Engineer: The target is coenzyme PQQ synthesis protein D, or PqqD. Its sequence is: MTVKLRKGIAVTTTEYGGVLLDEKDGSYWQLNDTSIIVVETLAAGQTPEAAVERIVAEFDVERAEAEADVAQLTQQLVEAKILRP

The starting design is a 93-residue minibinder: SEEEAKKIIKEIAKEVAKALKEIDPGAVEDIEEWAEELEETFIEKYLKFKKEYAKGPKMLIIPVDIPDAEKLPLEIKELIEEALLEVEKLAAN

What site does it cover?

Analyst: A binder strand pairs with a target strand, the loop before it reaches toward the target's helices, and the binder's third helix lies across the target's sheet. Nothing here comes from an assay; structures and effects on binding are all computed. Each mutant is built on, and compared with, the best design so far, called the reference.

Engineer: In what direction, if any, would V64K with I80F move binding?

Analyst: Sharply downward, by prediction. Binder V64, in the strand, pairs its backbone with target Y28 and rests against Y28 and Q30, while binder I80 meets Y28 from the third helix. The mutant has no reliable placement on the target. A buried charge or a crowded ring could be responsible, but the mutations cannot be separated.

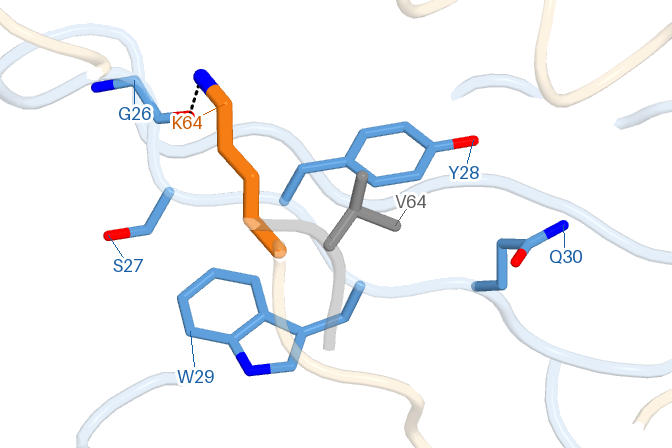
V64K near target G26 through Q30, with the old side chain gray, the new one orange and target residues blue. Each close-up shows one of several predicted models, with close polar atoms joined by dashes; the description keeps to bonds found in a majority of the models.

Engineer: Would you expect L85W to loosen the binder's hold?

Analyst: Yes, the predicted hold loosens. From the third helix, leucine covers target T12, G18 and V19, whereas tryptophan lies against T14. The large ring probably cannot settle into the same patch.

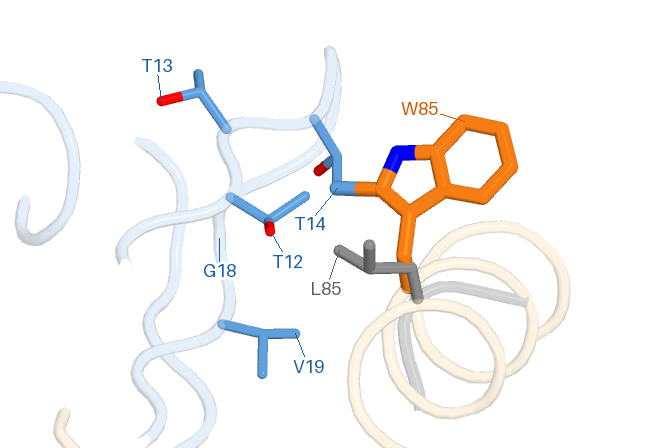
L85W with target T12, T13, T14, G18 and V19.

Engineer: How should I76Y rank against the reference?

Analyst: Far below it in predicted binding. This third-helix isoleucine only grazes target Y28, and tyrosine finds no lasting partner. Binder A69 and K77 lose target G26, and binder L74 loses target E23, so the ring may disturb how this part of the binder sits.

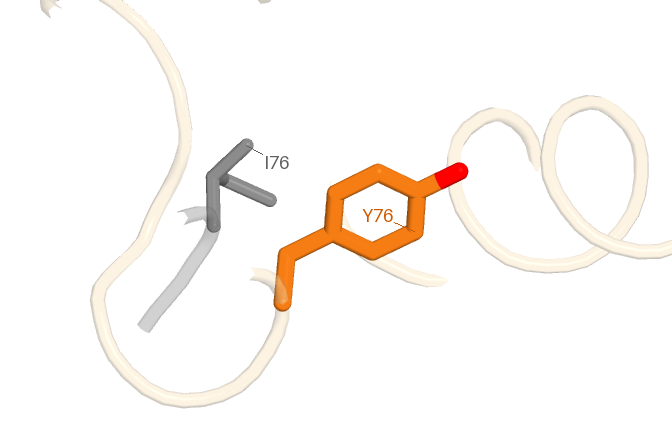
I76Y, with no target residue close enough to draw.

Engineer: Which way, if any, would K89Y move binding?

Analyst: It is predicted to stay about where it is. Late in the third helix, either side chain leans on target Y16, and the ring brings no evident advantage. K89 stays.

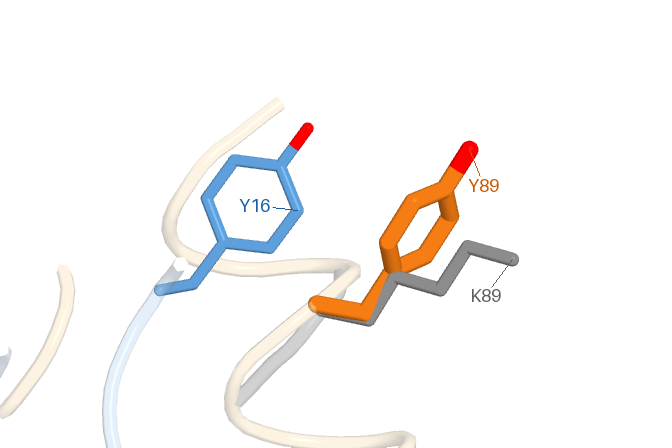
K89Y beside target Y16.

Engineer: Would M59W with L84F loosen the hold?

Analyst: Yes, greatly, in the model. The loop methionine nestles among target T34, V38, I55, D69, V70 and L73, and the third-helix leucine touches target V19 and Y28. The mutant cannot be placed with confidence. Rigid rings may be too bulky at either site or both.

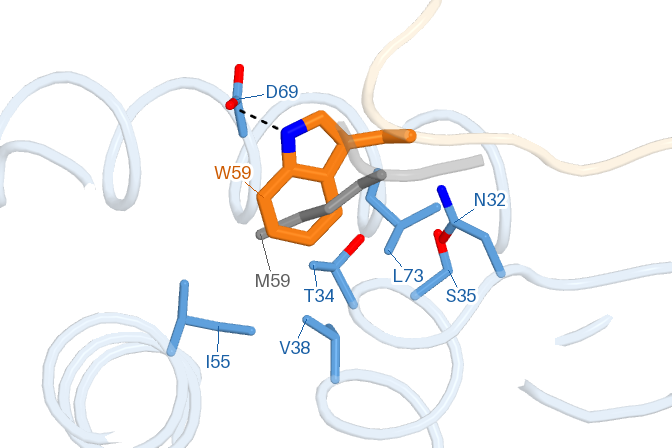
M59W among target T34, V38, I55, D69 and L73.

Engineer: Where should E81Q rank?

Analyst: Far above the reference in predicted binding, so it becomes the new one. In the third helix, glutamate hydrogen-bonds to target T12 and touches V19 and L21. Glutamine keeps these contacts and adds hydrogen bonds to the target backbone at A10 and V19. Its amide can donate to backbone carbonyls, which a charged carboxylate cannot, and that likely explains the gain.

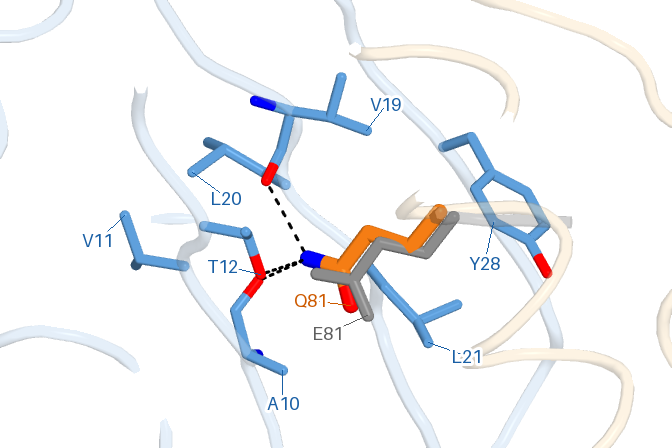
E81Q with target A10, T12, V19 and L21.

Engineer: In what direction, if any, would I66M take binding?

Analyst: Downward, as computed. Both side chains reach target Y28 from the loop after the strand. Binder I61 loses target L77 while other contacts form, so the contacts offer no clear explanation.

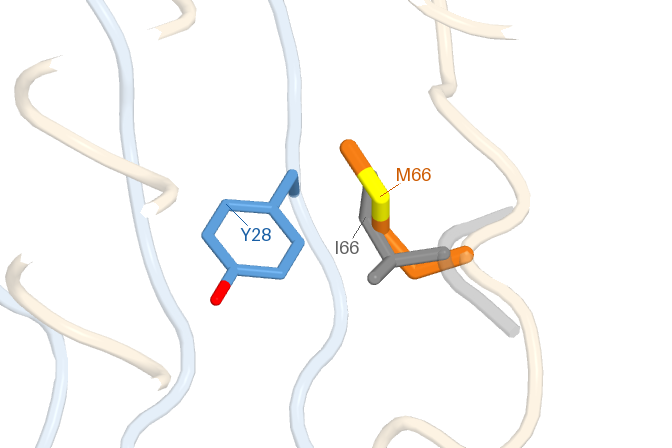
I66M beside target Y28.

Engineer: Would you expect Y53F with I61N to weaken the grip?

Analyst: Yes, the predicted loss is large. Binder I61, in the strand, fits against target W29, L31, L73 and L77; asparagine retains only L73. In the second helix, binder Y53 rests on target N32, while phenylalanine merely brushes Y16 and D33. An amide in a greasy pocket is a plausible cause, though neither mutation is isolated.

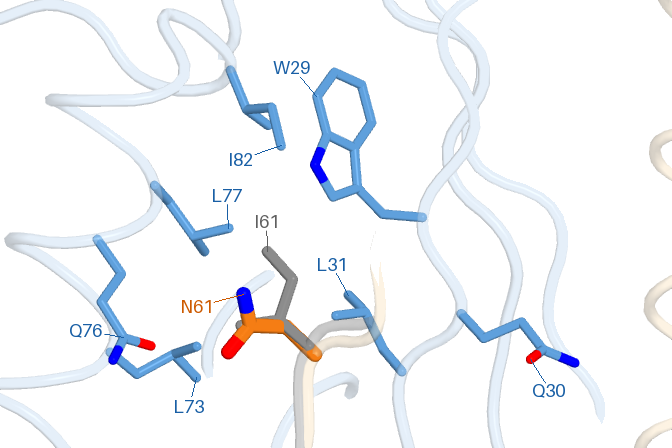
I61N among target W29, L31, L73 and L77.

Engineer: How should F49N compare with the reference?

Analyst: Its modelled binding falls far below. Phenylalanine in the second helix lies against target N32, and asparagine instead hydrogen-bonds to Q30. That bond apparently cannot replace the ring's broad surface.

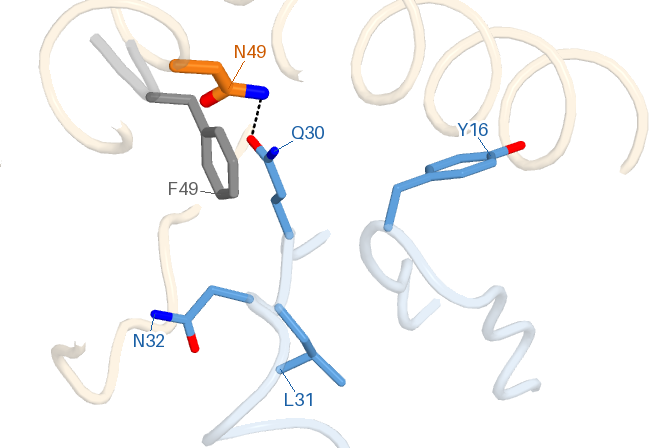
F49N with target Y16, Q30, L31 and N32.

Engineer: Which way, if any, would F49V shift binding?

Analyst: Downward, by prediction. Valine gives up target N32 and only skims Q30. It is nonpolar but short, which suggests that reach matters here as well as hydrophobicity.

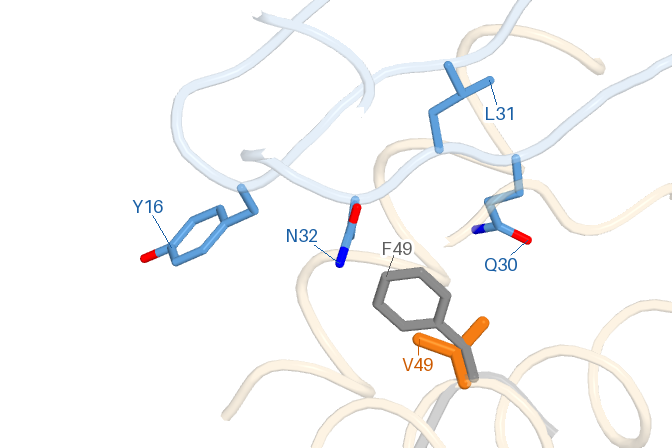
F49V with target Y16, Q30, L31 and N32.

Engineer: Would I62Y with L84M loosen the hold?

Analyst: Yes, it is expected to loosen. In the strand, tyrosine keeps isoleucine's backbone pairing with target Q30; in the helix, methionine keeps leucine's contacts with target V19 and Y28. Binder V64 loses target Q30 and binder P63 gains target W29, leaving the cause unclear.

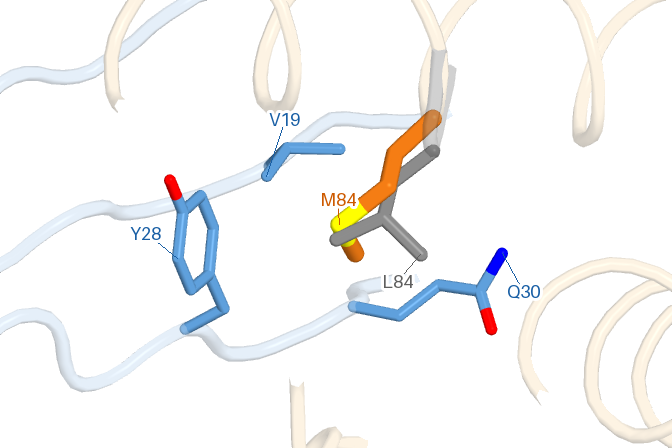
L84M with target V19, Y28 and Q30.

Engineer: Where should L84F rank on its own?

Analyst: Below the reference in computed binding. Leucine spans target V19 and Y28, but phenylalanine keeps only V19. A flat ring seems to fit that space less well than a branched chain.

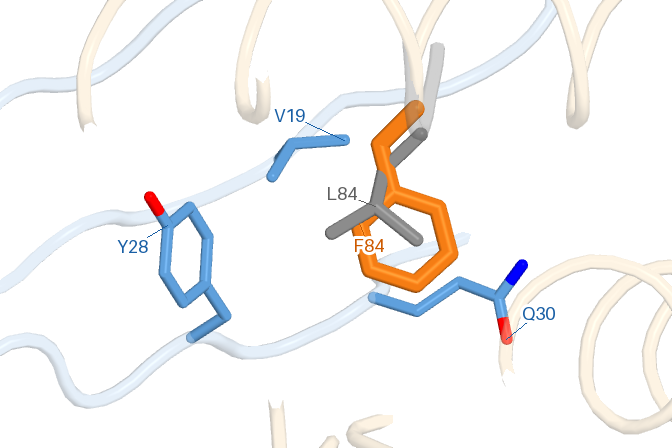
L84F with target V19, Y28 and Q30.

Engineer: In what direction, if any, would E88I move binding?

Analyst: Upward in the prediction, and it joins E81Q in the reference. This third-helix glutamate touches target G17 and hydrogen-bonds to the backbone of G18. Isoleucine trades that for packing against target Y16, G18 and Q30. Glycine leaves an open surface that a nonpolar group can cover, probably at less cost than pulling a carboxylate out of water.

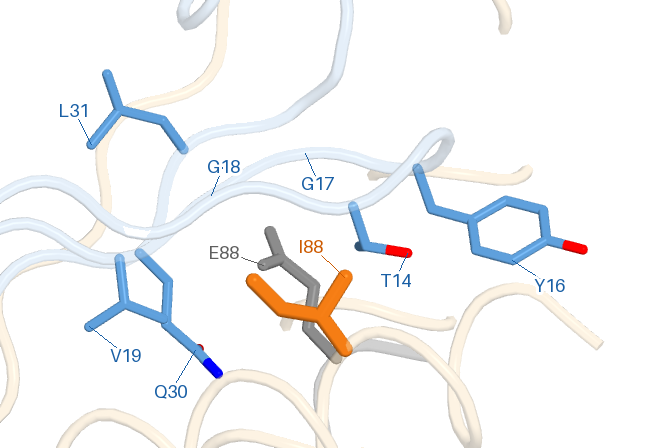
E88I with target Y16, G17, G18 and Q30.

Engineer: Would you expect E82G with L85A to loosen the hold?

Analyst: No, the predicted hold is about unchanged, and neither is carried forward. In the third helix, glycine gives up glutamate's faint touch on target T12. Leucine covers target T12 through T14, G18 and V19, a patch alanine hardly reaches. Binder Q81 regains a hydrogen bond to target T12, and binder K89 meets target Y16, which may compensate.

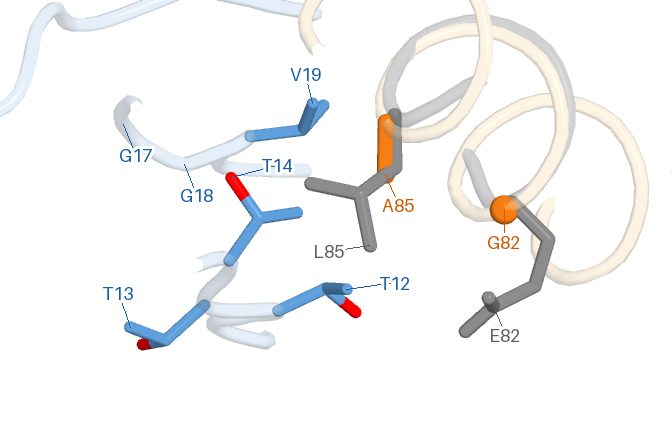
L85A and E82G near target T12, T13, T14, G18 and V19.

Engineer: How should Q81Y rank?

Analyst: Far below the reference in predicted affinity. Tyrosine touches the same target residues and hydrogen-bonds to V11 and T12, but loses glutamine's bonds to the backbone of A10 and V19. Binder K77, L84 and L85 also shed contacts. The amide's particular fit seems to matter more than simply having hydrogen bonds.

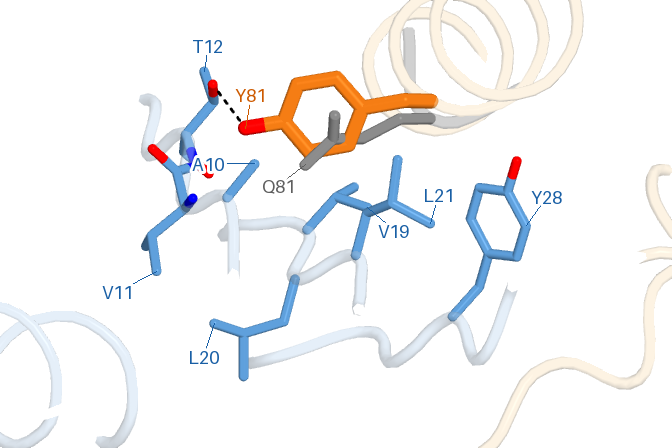
Q81Y with target A10, V11, T12, V19 and L21.

Engineer: Which way, if any, would I80K move binding?

Analyst: Steeply downward, as modelled. Isoleucine sits against target Y28, and with lysine there is no trustworthy arrangement of the complex. The likely trouble is a charge where the helix needs a nonpolar face.

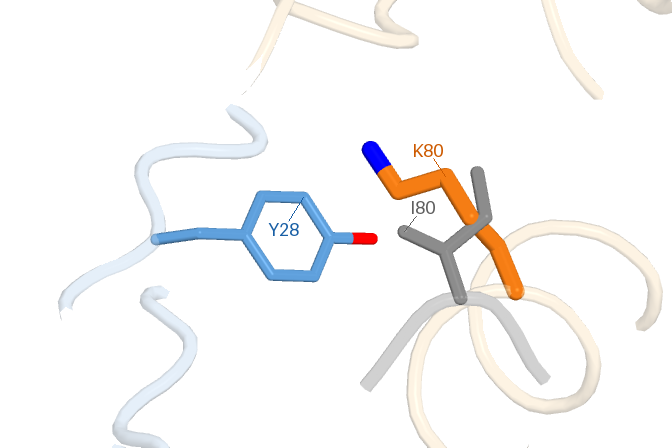
I80K beside target Y28, with the mutant laid onto the earlier design's pose.

Engineer: Would Y53R weaken the grip?

Analyst: No, the computed grip is much the same, and Y53 stays. In this reference tyrosine only brushes target Y16, N32 and D33, and arginine brushes Y16, so there seems little to lose.

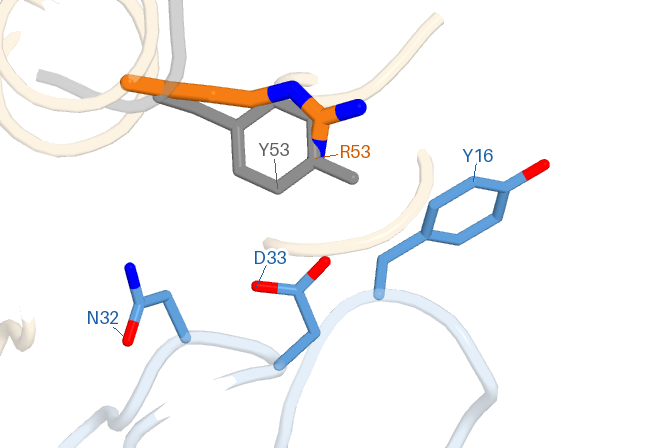
Y53R near target Y16, N32 and D33.

Engineer: Where should V64Y stand against the reference?

Analyst: Far below in predicted binding. Tyrosine preserves the backbone pairing and side-chain contact with target Y28 but loses Q30, and binder L84 loses its backbone hydrogen bond to that same glutamine. The space seems sized for a small side chain.

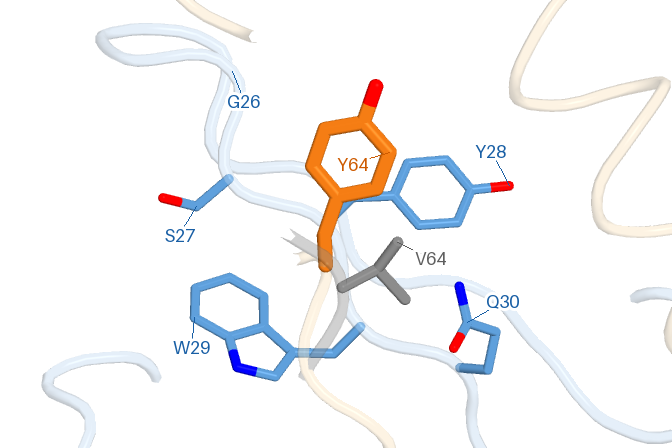
V64Y near target G26 through Q30.

Engineer: In what direction, if any, would L60F with E78R move binding?

Analyst: Upward, by prediction, and both enter the reference. In the third helix, binder E78 puts a negative charge near target E23, whereas arginine forms a salt bridge with it. In the strand, phenylalanine keeps leucine's contacts with target N32 and S35, except for the backbone pairing with N32. Turning repulsion into attraction is an appealing explanation, but neither mutation appears alone.

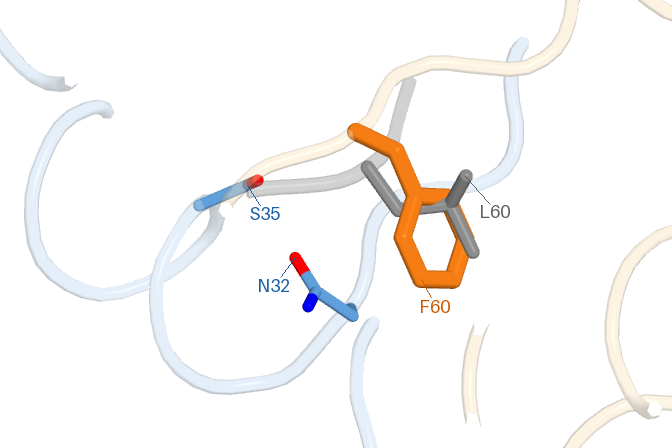
L60F with target N32 and S35.

Engineer: Which design is best overall?

Analyst: The one carrying L60F, E78R, Q81 from E81Q, and E88I. Its predicted binding is far better than the start's, and its interface is modelled with confidence. Its sequence is: SEEEAKKIIKEIAKEVAKALKEIDPGAVEDIEEWAEELEETFIEKYLKFKKEYAKGPKMFIIPVDIPDAEKLPLEIKRLIQEALLEVIKLAAN

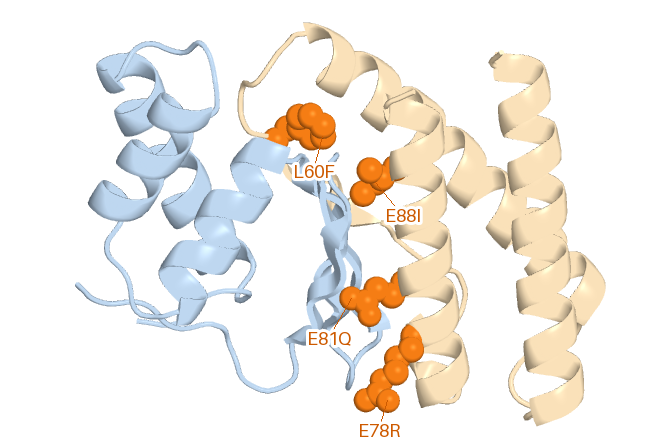
The final complex, with the target pale blue, the binder pale orange and side chains that differ from the start as orange spheres.

Engineer: What does this target want from a binder?

Analyst: The predictions favor a strand whose backbone pairs with target Y28 and Q30, surrounded by closely fitting nonpolar side chains. Binder M59 and I61 fill pockets against the target's helices, binder F49 covers target N32, and binder V64, I66, I80 and L84 enclose target Y28. The evidence for M59 and I61 comes only from paired mutations.

Along the third helix, they favor glutamine at 81 to bond with the target backbone at A10 and V19, and isoleucine at 88 to cover target Y16 and G18. Arginine at 78, facing target E23, is favored together with phenylalanine at 60. Binder positions 53 and 89 look tolerant, and 85 accepts alanine alongside E82G.

They argue against bulky rings at binder positions 64, 76, 81, 84 and 85, a smaller side chain at 49, methionine at 66 and lysine at 80. Matching the size and polarity of each patch appears to count for more than adding bulk.